Nanobody substitutions against a PepSY domain-containing protein

The starting design is a 115-residue nanobody (VHH) that sits along a strand of its target, a PepSY domain-containing protein from Halalkalibacter. All structures and binding outcomes here are predicted by computation, and none is measured.

Target sequence: MSIGIWLQNKKGPQNITPETALKKVKKAMQPTHHISGSWIHMVPETVTRQSIDYHVYRGGISTATDTGTVQYEFLVATNSGTIIELKPL

Starting nanobody: EVQLVESGGGLVQTGDSLRLSCAASGSIFNFVFVAWFRQAPGKQRELVARVFSGGSTEYADFAKVRFTISRDTAKQTVYLQMSSLRPEDTAVYYCAVAWNDFLYWGQGTQVTVSS

Predicted starting complex, target first:
């Protein structure tokens, strides 16, 4: 039971939660990266890519490598968790 | 940018106590809450305890008697004191911070309780 997580999520029924969105990004990266931290901005935003508007959550993943830390920033669609963008900072 | 570092995990025996620490780099003085979550193999992540900026606390039912969350504002550190540990407490324990409209997670620290 995740009462605290559910109570923190103020998104409408058409959006996945920010926590679920972050979990999907981590799952996509974990096979090839050592994740050392993460964040997500819980307020959705609209971005335009290739003339298409997306409703997204913005967040970040910190990864550990042999030479230090690499930080990534992502955009994921709020309706599905599809990764729209994932780039190193 | 905020980075969270959990520590204090390890291998312990049933009945032992353990104190977990969550230290933040960067400024989190106006956080909404700091929380501990745990995830056992094959199970969903679940809230253990959280403390709000005003000092009020919330505990999962399994944690109400045996665990205590506390904070040291001078050190930007939040603790989870775990007592009377049982094998079912075995999990990766994660620190999370809600600050502004952002949710930050650390890497997690493993706690293993042997029978």
């Amino acid at each position: 039971m995740s009462i605290g997580i559910w109570l923190q999520n103020k998104k409408g029924p058409q959006n996945i939660t920010p926590e679920t969105a972050l979990k999907k990004v981590k799952k996509a990266m974990q096979p090839t990266h050592h994740i050392s931290g993460s964040w997500i901005h819980m307020v959705p935003e609209t971005v335009t890519r290739q003339s298409i508007d997306y409703h997204v959550y913005r967040g970040g993943i910190s990864t550990a490598t042999d030479t230090g830390t690499v930080q990534y920033e992502f955009l994921v669609a709020t309706n599905s968790g599809t990764i729209i963008e994932l780039k190193p900072l | 940018e905020v980075q969270l570092v959990e520590s204090g995990g390890g291998l312990v025996q049933t009945g032992d106590s353990l104190r977990l620490s969550c230290a933040a780099s960067g400024s989190i003085f106006n956080f909404v809450f700091v929380a501990w979550f745990r995830q056992a193999p094959g199970k969903q992540r679940e809230l253990v305890a959280r403390v709000f900026s005003g000092g009020s606390t919330e505990y999962a039912d399994f944690a109400k008697v045996r665990f205590t969350i506390s904070r040291d504002t001078a050190k930007q550190t939040v603790y989870l004191q775990m007592s009377s540990l049982r094998p079912e407490d075995t999990a990766v324990y994660y620190c999370a911070v809600a600050w502004n409209d952002f949710l930050y997670w650390g890497q997690g620290t493993q706690v293993t309780v042997s029978s």

Numbering is sequential along each chain, with no antibody scheme. Binder D101 and L103 in CDR3, and framework W105, form backbone hydrogen bonds with target M42, I40 and S38 respectively. Between them, binder F102 and Y104 rest on target W39. This design is the current lead to begin with, and each mutant is made from, and compared with, the lead at that point.

1. Q: Binder R50 in CDR2 has no steady target contact, while L103 packs against target M42. Do R50D and L103G improve complementarity? A: No, predicted binding worsens sharply, and no reliable pose emerges. Glycine removes a hydrophobic side chain and may loosen the strand pairing, though the charge reversal at 50 could also contribute.

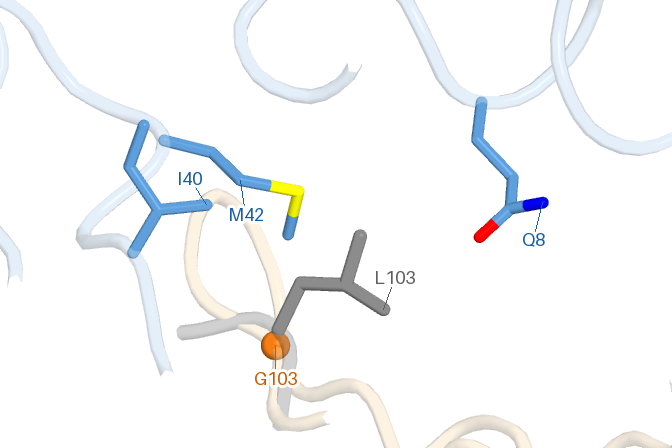
L103G overlaid on the lead's pose near target I40 and M42, with the old side chain gray, the new one orange and target residues blue. Throughout, dashed lines are the polar contacts of just the one model drawn; the discussion ignores those that don't recur across predictions.

2. Q: Binder F33 in CDR1 makes no lasting contact, and F102 lies against target W39 and H41. Does the F33L, F102L mutant lose affinity? A: Yes, much of its predicted affinity is lost, and its placement is uncertain. Leucine may cover those target rings less well than an aromatic side chain, but F33L could share the blame.

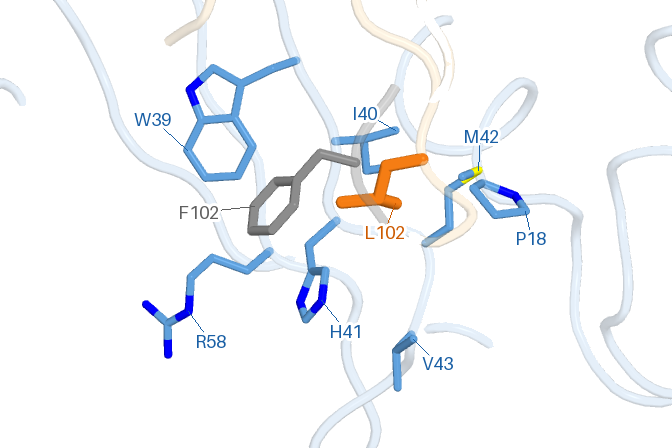
F102L overlaid on the lead's pose near target W39 and H41.

3. Q: Binder D101 touches target V43, beside F102 on target W39 and H41. Does the D101A, F102R mutant outperform the current lead? A: No, it is predicted to underperform badly, with no dependable pose. Alanine can still make a backbone hydrogen bond, so the likelier problem is replacing a hydrophobic ring with a flexible, charged chain.

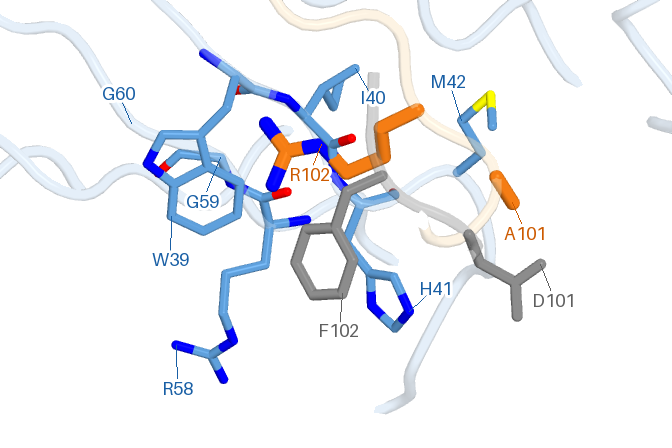
D101A and F102R overlaid on the lead's pose near target W39, H41 and M42.

4. Q: Binder R50 lacks a steady partner, and L103 pairs with target I40 while packing on M42. Do R50Y and L103I improve the fit? A: No, modelled binding worsens, and the pose is unresolved. Isoleucine keeps the hydrophobic character at 103, whereas tyrosine puts a rigid ring at 50. This mutant alone cannot say which matters.

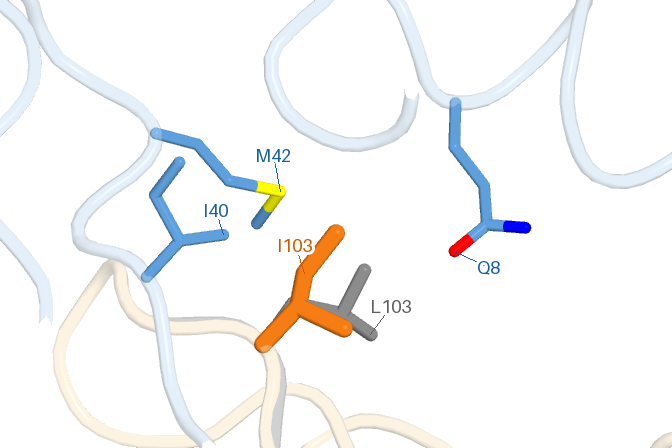
L103I overlaid on the lead's pose near target I40 and M42.

5. Q: Binder E58 in CDR2 holds no steady contact, and F102 covers target W39 and H41. Does the E58Q, F102W mutant lose affinity? A: No, it gains predicted affinity and becomes the current lead. W102 reaches target I40 as well as W39 and H41, and binder F33 now meets target I3. Since Q58 still has no steady partner, the broader ring is the likelier cause, though it is not tested alone.

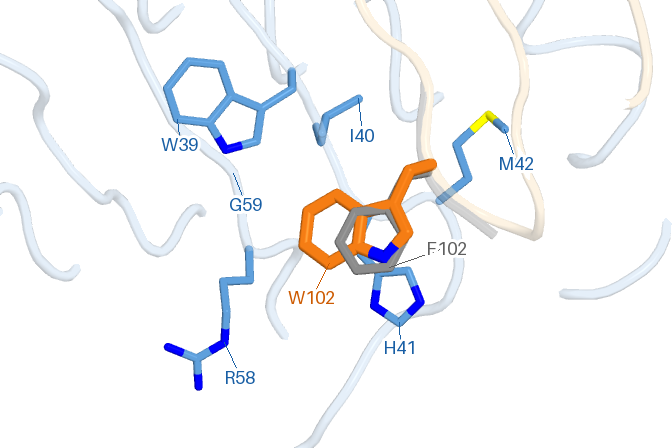
F102W beside target W39, I40 and H41.

6. Q: Binder L103 now packs against target I3 and M42, and Y104 against target W39. Does the L103V, Y104V mutant outperform the current lead? A: No, it falls far behind in the prediction and finds no convincing pose. Valine suits strands, but it may be too short to preserve the packing at either position.

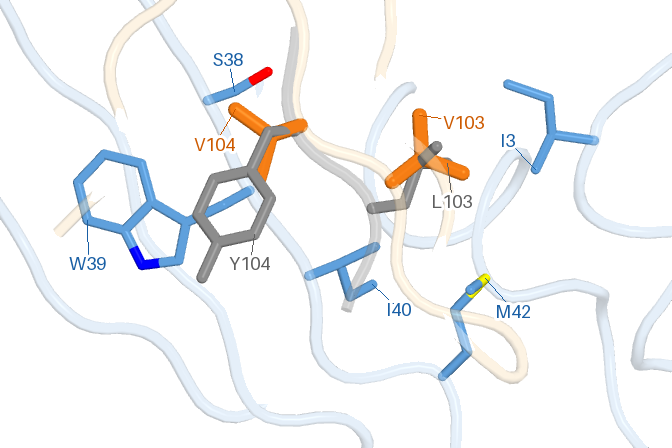
L103V and Y104V overlaid on the lead's pose near target I3, W39 and M42.

7. Q: Binder D101 and L103 pair with the backbone of target M42 and I40. Do D101N and L103T improve complementarity? A: No, computed binding is much worse, and the complex is poorly defined. Asparagine keeps roughly the shape of aspartate, so suspicion falls more on the small, polar threonine facing hydrophobic target I3 and M42.

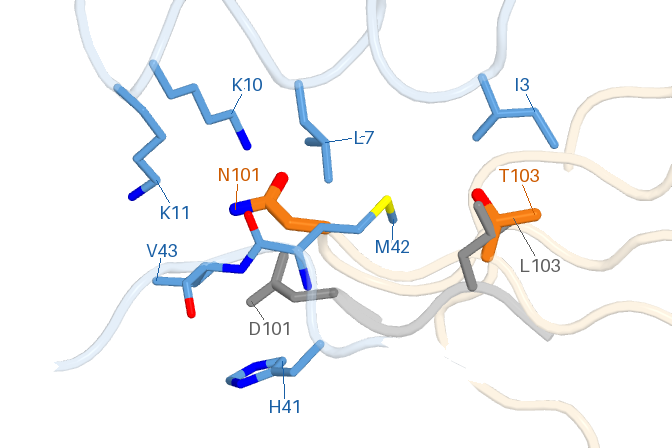
D101N and L103T overlaid on the lead's pose near target I3, M42 and V43.

8. Q: Binder L103 contacts target I3 and M42, while Y104 leans on target W39. Does the L103F, Y104L mutant lose affinity? A: Yes, a large loss is predicted, without a trustworthy pose. Both positions stay hydrophobic, which suggests that shape matters: a ring may crowd 103, or be missed at 104.

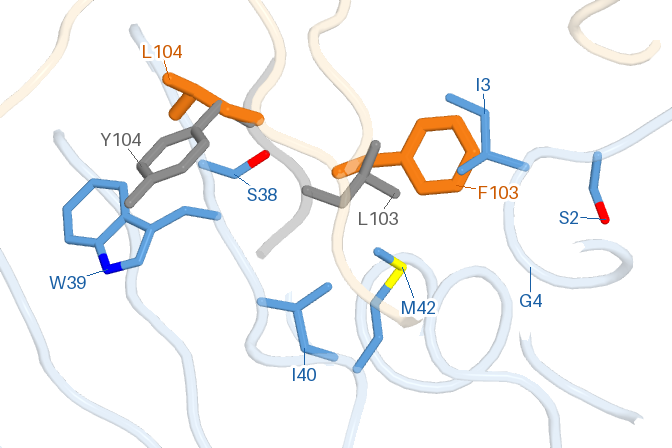
L103F and Y104L overlaid on the lead's pose near target I3, W39 and M42.

9. Q: The same binder pair, L103 and Y104, covers target I3, M42 and W39. Does the L103W, Y104H mutant outperform the current lead? A: No, it is expected to bind far less well, and its position is unsettled. Tryptophan may be too bulky at 103, and histidine offers target W39 a smaller, more polar ring.

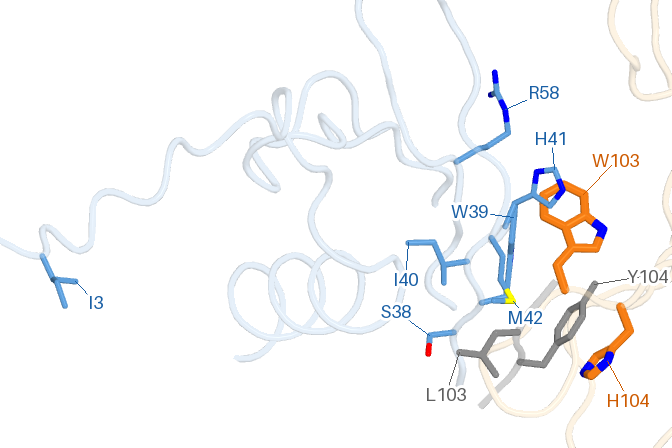
L103W and Y104H near target I3, W39 and M42.

10. Q: Binder V32 in CDR1 has no steady contact, and D101 meets target M42 and V43. Do V32L and D101E improve the fit? A: No, predicted binding is essentially unchanged, so neither is kept. L32 reaches target W6, while E101 retains the backbone bond to M42 and the packing on V43. Position 101 apparently tolerates a longer acidic side chain, and the added contact brings no clear benefit.

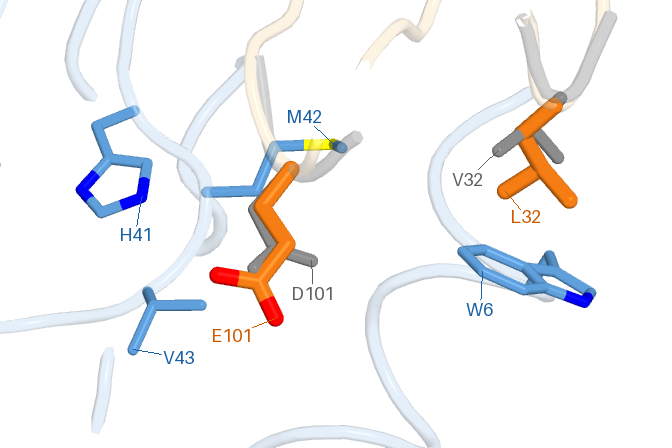
V32L and D101E near target W6, M42 and V43.

11. Q: Binder D101 hydrogen-bonds to the backbone of target M42, and L103 packs on target I3 and M42. Does the D101P, L103V mutant lose affinity? A: Yes, predicted affinity drops steeply, with no reliable placement. Proline lacks a backbone NH and restricts the chain, which could disturb the pairing, while valine again shortens 103.

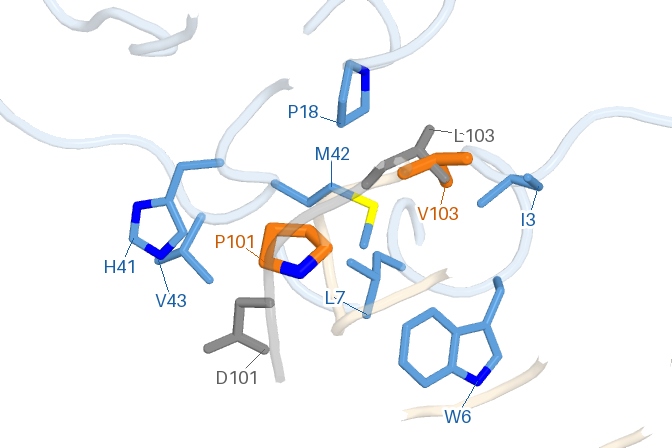
D101P and L103V overlaid on the lead's pose near target I3, M42 and V43.

12. Q: Binder R50 remains without a steady contact, and L103 touches target I3 and M42. Does the R50G, L103I mutant outperform the current lead? A: Yes, it is predicted to outperform it by a wide margin and becomes the current lead. I103 keeps the backbone bond to target I40 and packs on W6 and M42, while G50 only grazes target I3. Binder L47 and F52 gain contact with I3, and binder F37 moves from I3 to L7. Removing arginine plausibly makes room for the target's N-terminal helix. L103I fares poorly alongside R50Y in an earlier background, which fits a need for space at 50 but does not isolate either substitution.

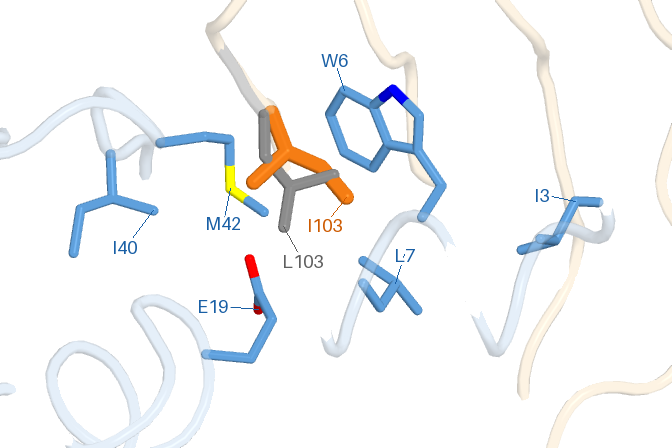
L103I among target I3, W6, L7, I40 and M42.

13. Q: Binder F52 in CDR2 now rests on target S2 and I3, and Y104 on target W39. Do F52L and Y104E improve complementarity? A: No, modelled binding deteriorates greatly, leaving no clear pose. Aromatic packing is removed from both the helix and the strand, and charged glutamate is probably a poor partner for W39.

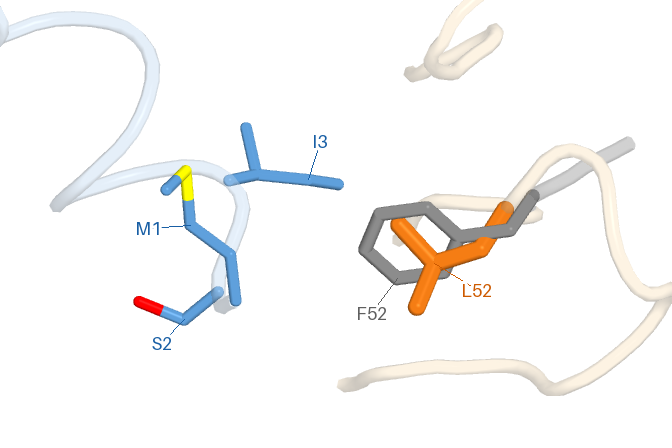
F52L overlaid on the lead's pose near target M1, S2 and I3.

14. Q: Binder F33 packs against target I3 and W6, and A98 in CDR3 also touches W6. Does the F33W, A98S mutant lose affinity? A: Yes, the computed loss is large, and the pose is uncertain. Tryptophan may overfill the space beside the helix, or the serine hydroxyl may sit poorly against W6.

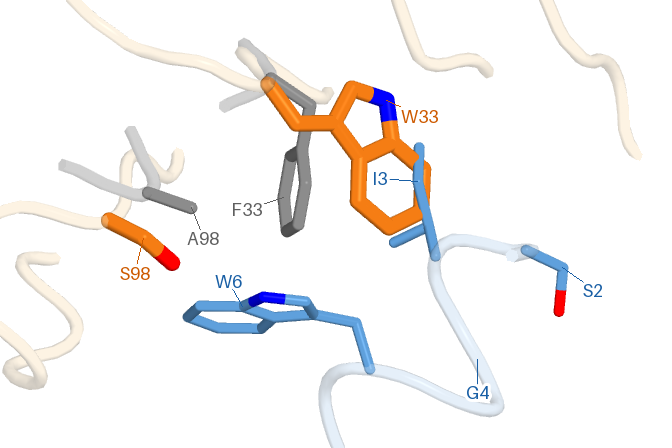
F33W and A98S overlaid on the lead's pose near target I3 and W6.

15. Q: Binder F33 covers target I3 and W6, while D101 lies by target V43. Does the F33Q, D101R mutant outperform the current lead? A: No, it is predicted to do far worse, with no credible pose. Glutamine brings a polar group to a hydrophobic patch, and the charge reversal at 101 may add to the cost.

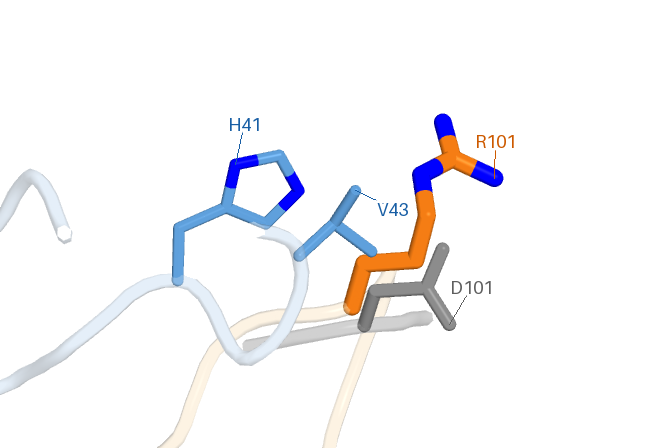
D101R overlaid on the lead's pose near target H41 and V43.

16. Q: Binder F29 and V34 in CDR1 both lack steady target contacts. Do F29S and V34M improve the fit? A: Yes, predicted binding improves, and this mutant becomes the current lead. Neither new residue holds a contact. Elsewhere, binder F37 regains target I3, and binder Q107 loses a hydrogen bond to target H34. The contacts do not readily explain the gain, which may come indirectly through the shape of CDR1.

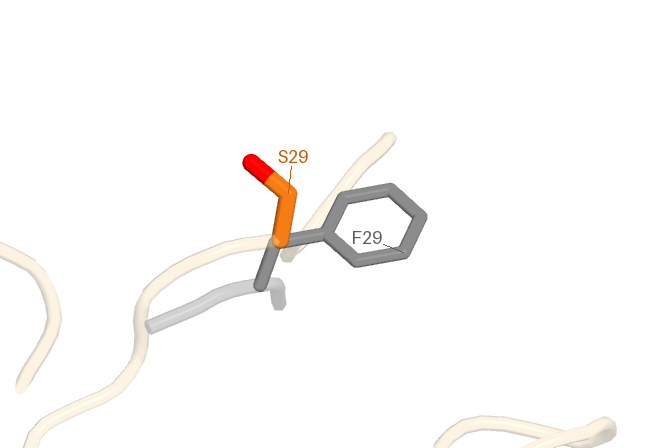
F29S, with no target residue close enough to be drawn.

17. Q: Binder D101 contacts target M42 and V43, and W102 spans target W39, I40 and H41. Does the D101I, W102Q mutant lose affinity? A: Yes, predicted affinity falls heavily, and no firm pose remains. Glutamine probably cannot replace the broad tryptophan surface, although isoleucine at 101 may hurt too.

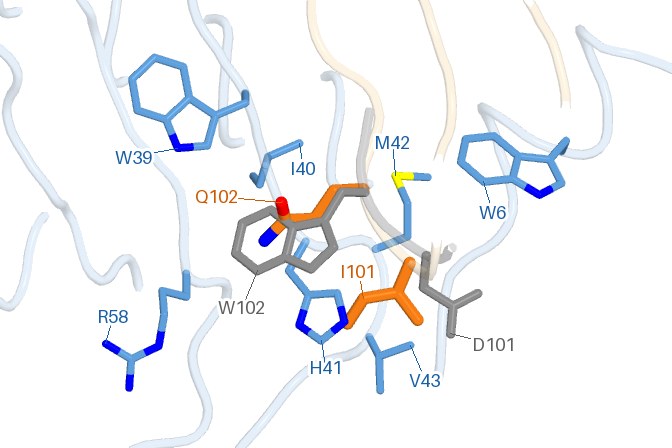
D101I and W102Q overlaid on the lead's pose near target W39, H41 and V43.

18. Q: Binder F33 touches target I3 and W6, and F52 touches I3. Does the F33Y, F52I mutant outperform the current lead? A: No, it underperforms greatly in the model. Y33 packs on target M1, S2 and I3 but leaves W6, and I52 only brushes M1. Binder F37, L47 and I103 lose target L7, I3 and W6 respectively. The added hydroxyl or the missing ring seems to unseat the helix.

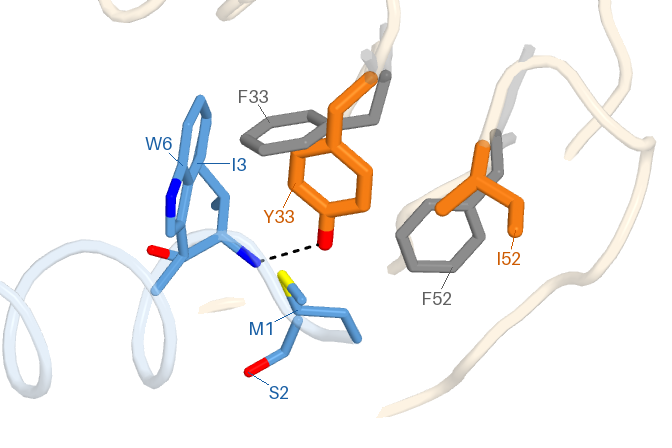
F33Y and F52I near target M1, S2, I3 and W6.

19. Q: Binder F33 lies on target I3 and W6, with G50 just reaching I3. Do F33D and G50P improve complementarity? A: No, expected binding is far weaker, and the pose is undetermined. Aspartate would place a charge against hydrophobic residues, while proline could distort the binder's strand and take up space near I3.

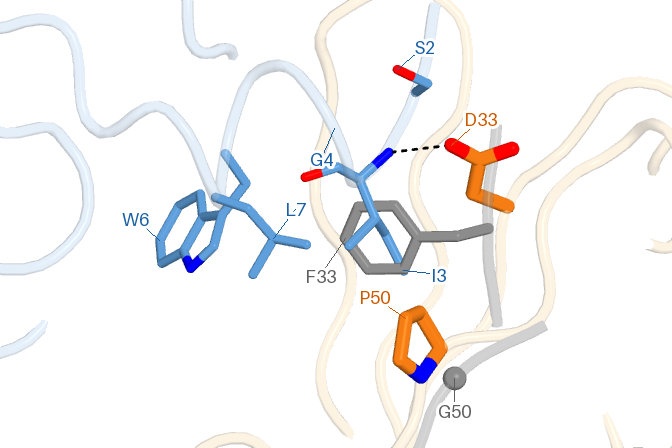
F33D and G50P overlaid on the lead's pose near target I3, W6 and L7.

The best design overall is mutant 16, which carries F29S, V34M, R50G, E58Q, F102W and L103I. It is predicted to bind far better than the starting design, with a confidently modelled interface.

Final nanobody: EVQLVESGGGLVQTGDSLRLSCAASGSISNFVFMAWFRQAPGKQRELVAGVFSGGSTQYADFAKVRFTISRDTAKQTVYLQMSSLRPEDTAVYYCAVAWNDWIYWGQGTQVTVSS

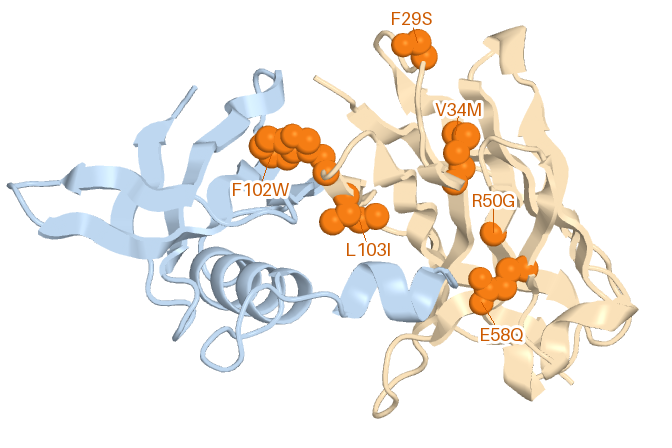
The final complex, with the target pale blue, the binder pale orange and side chains that differ from the start as orange spheres.

The predictions favor a binder that holds both the target's strand and its N-terminal helix. Along the strand, they favor backbone pairing from binder 101, 103 and 105 to target M42, I40 and S38, with aromatic side chains at 102 and 104, here tryptophan and tyrosine, against target W39. Either acidic residue serves at 101. Position 103 suits a medium-sized aliphatic side chain, with isoleucine bridging target W6, L7 and M42.

At the helix, they favor hydrophobic packing around target I3, W6 and L7 from binder F33, F37, L47, F52 and A98, with glycine leaving room at 50. At the edges of the final model, binder Q58 hydrogen-bonds to the backbone of target I3, and binder R45 forms a salt bridge with target E19.

Because substitutions come in pairs, individual effects remain inferences. With that limit, the predictions argue against replacing F33, losing the rings at 52, 102 or 104, putting small, polar or aromatic residues at 103, and introducing proline at 50 or 101.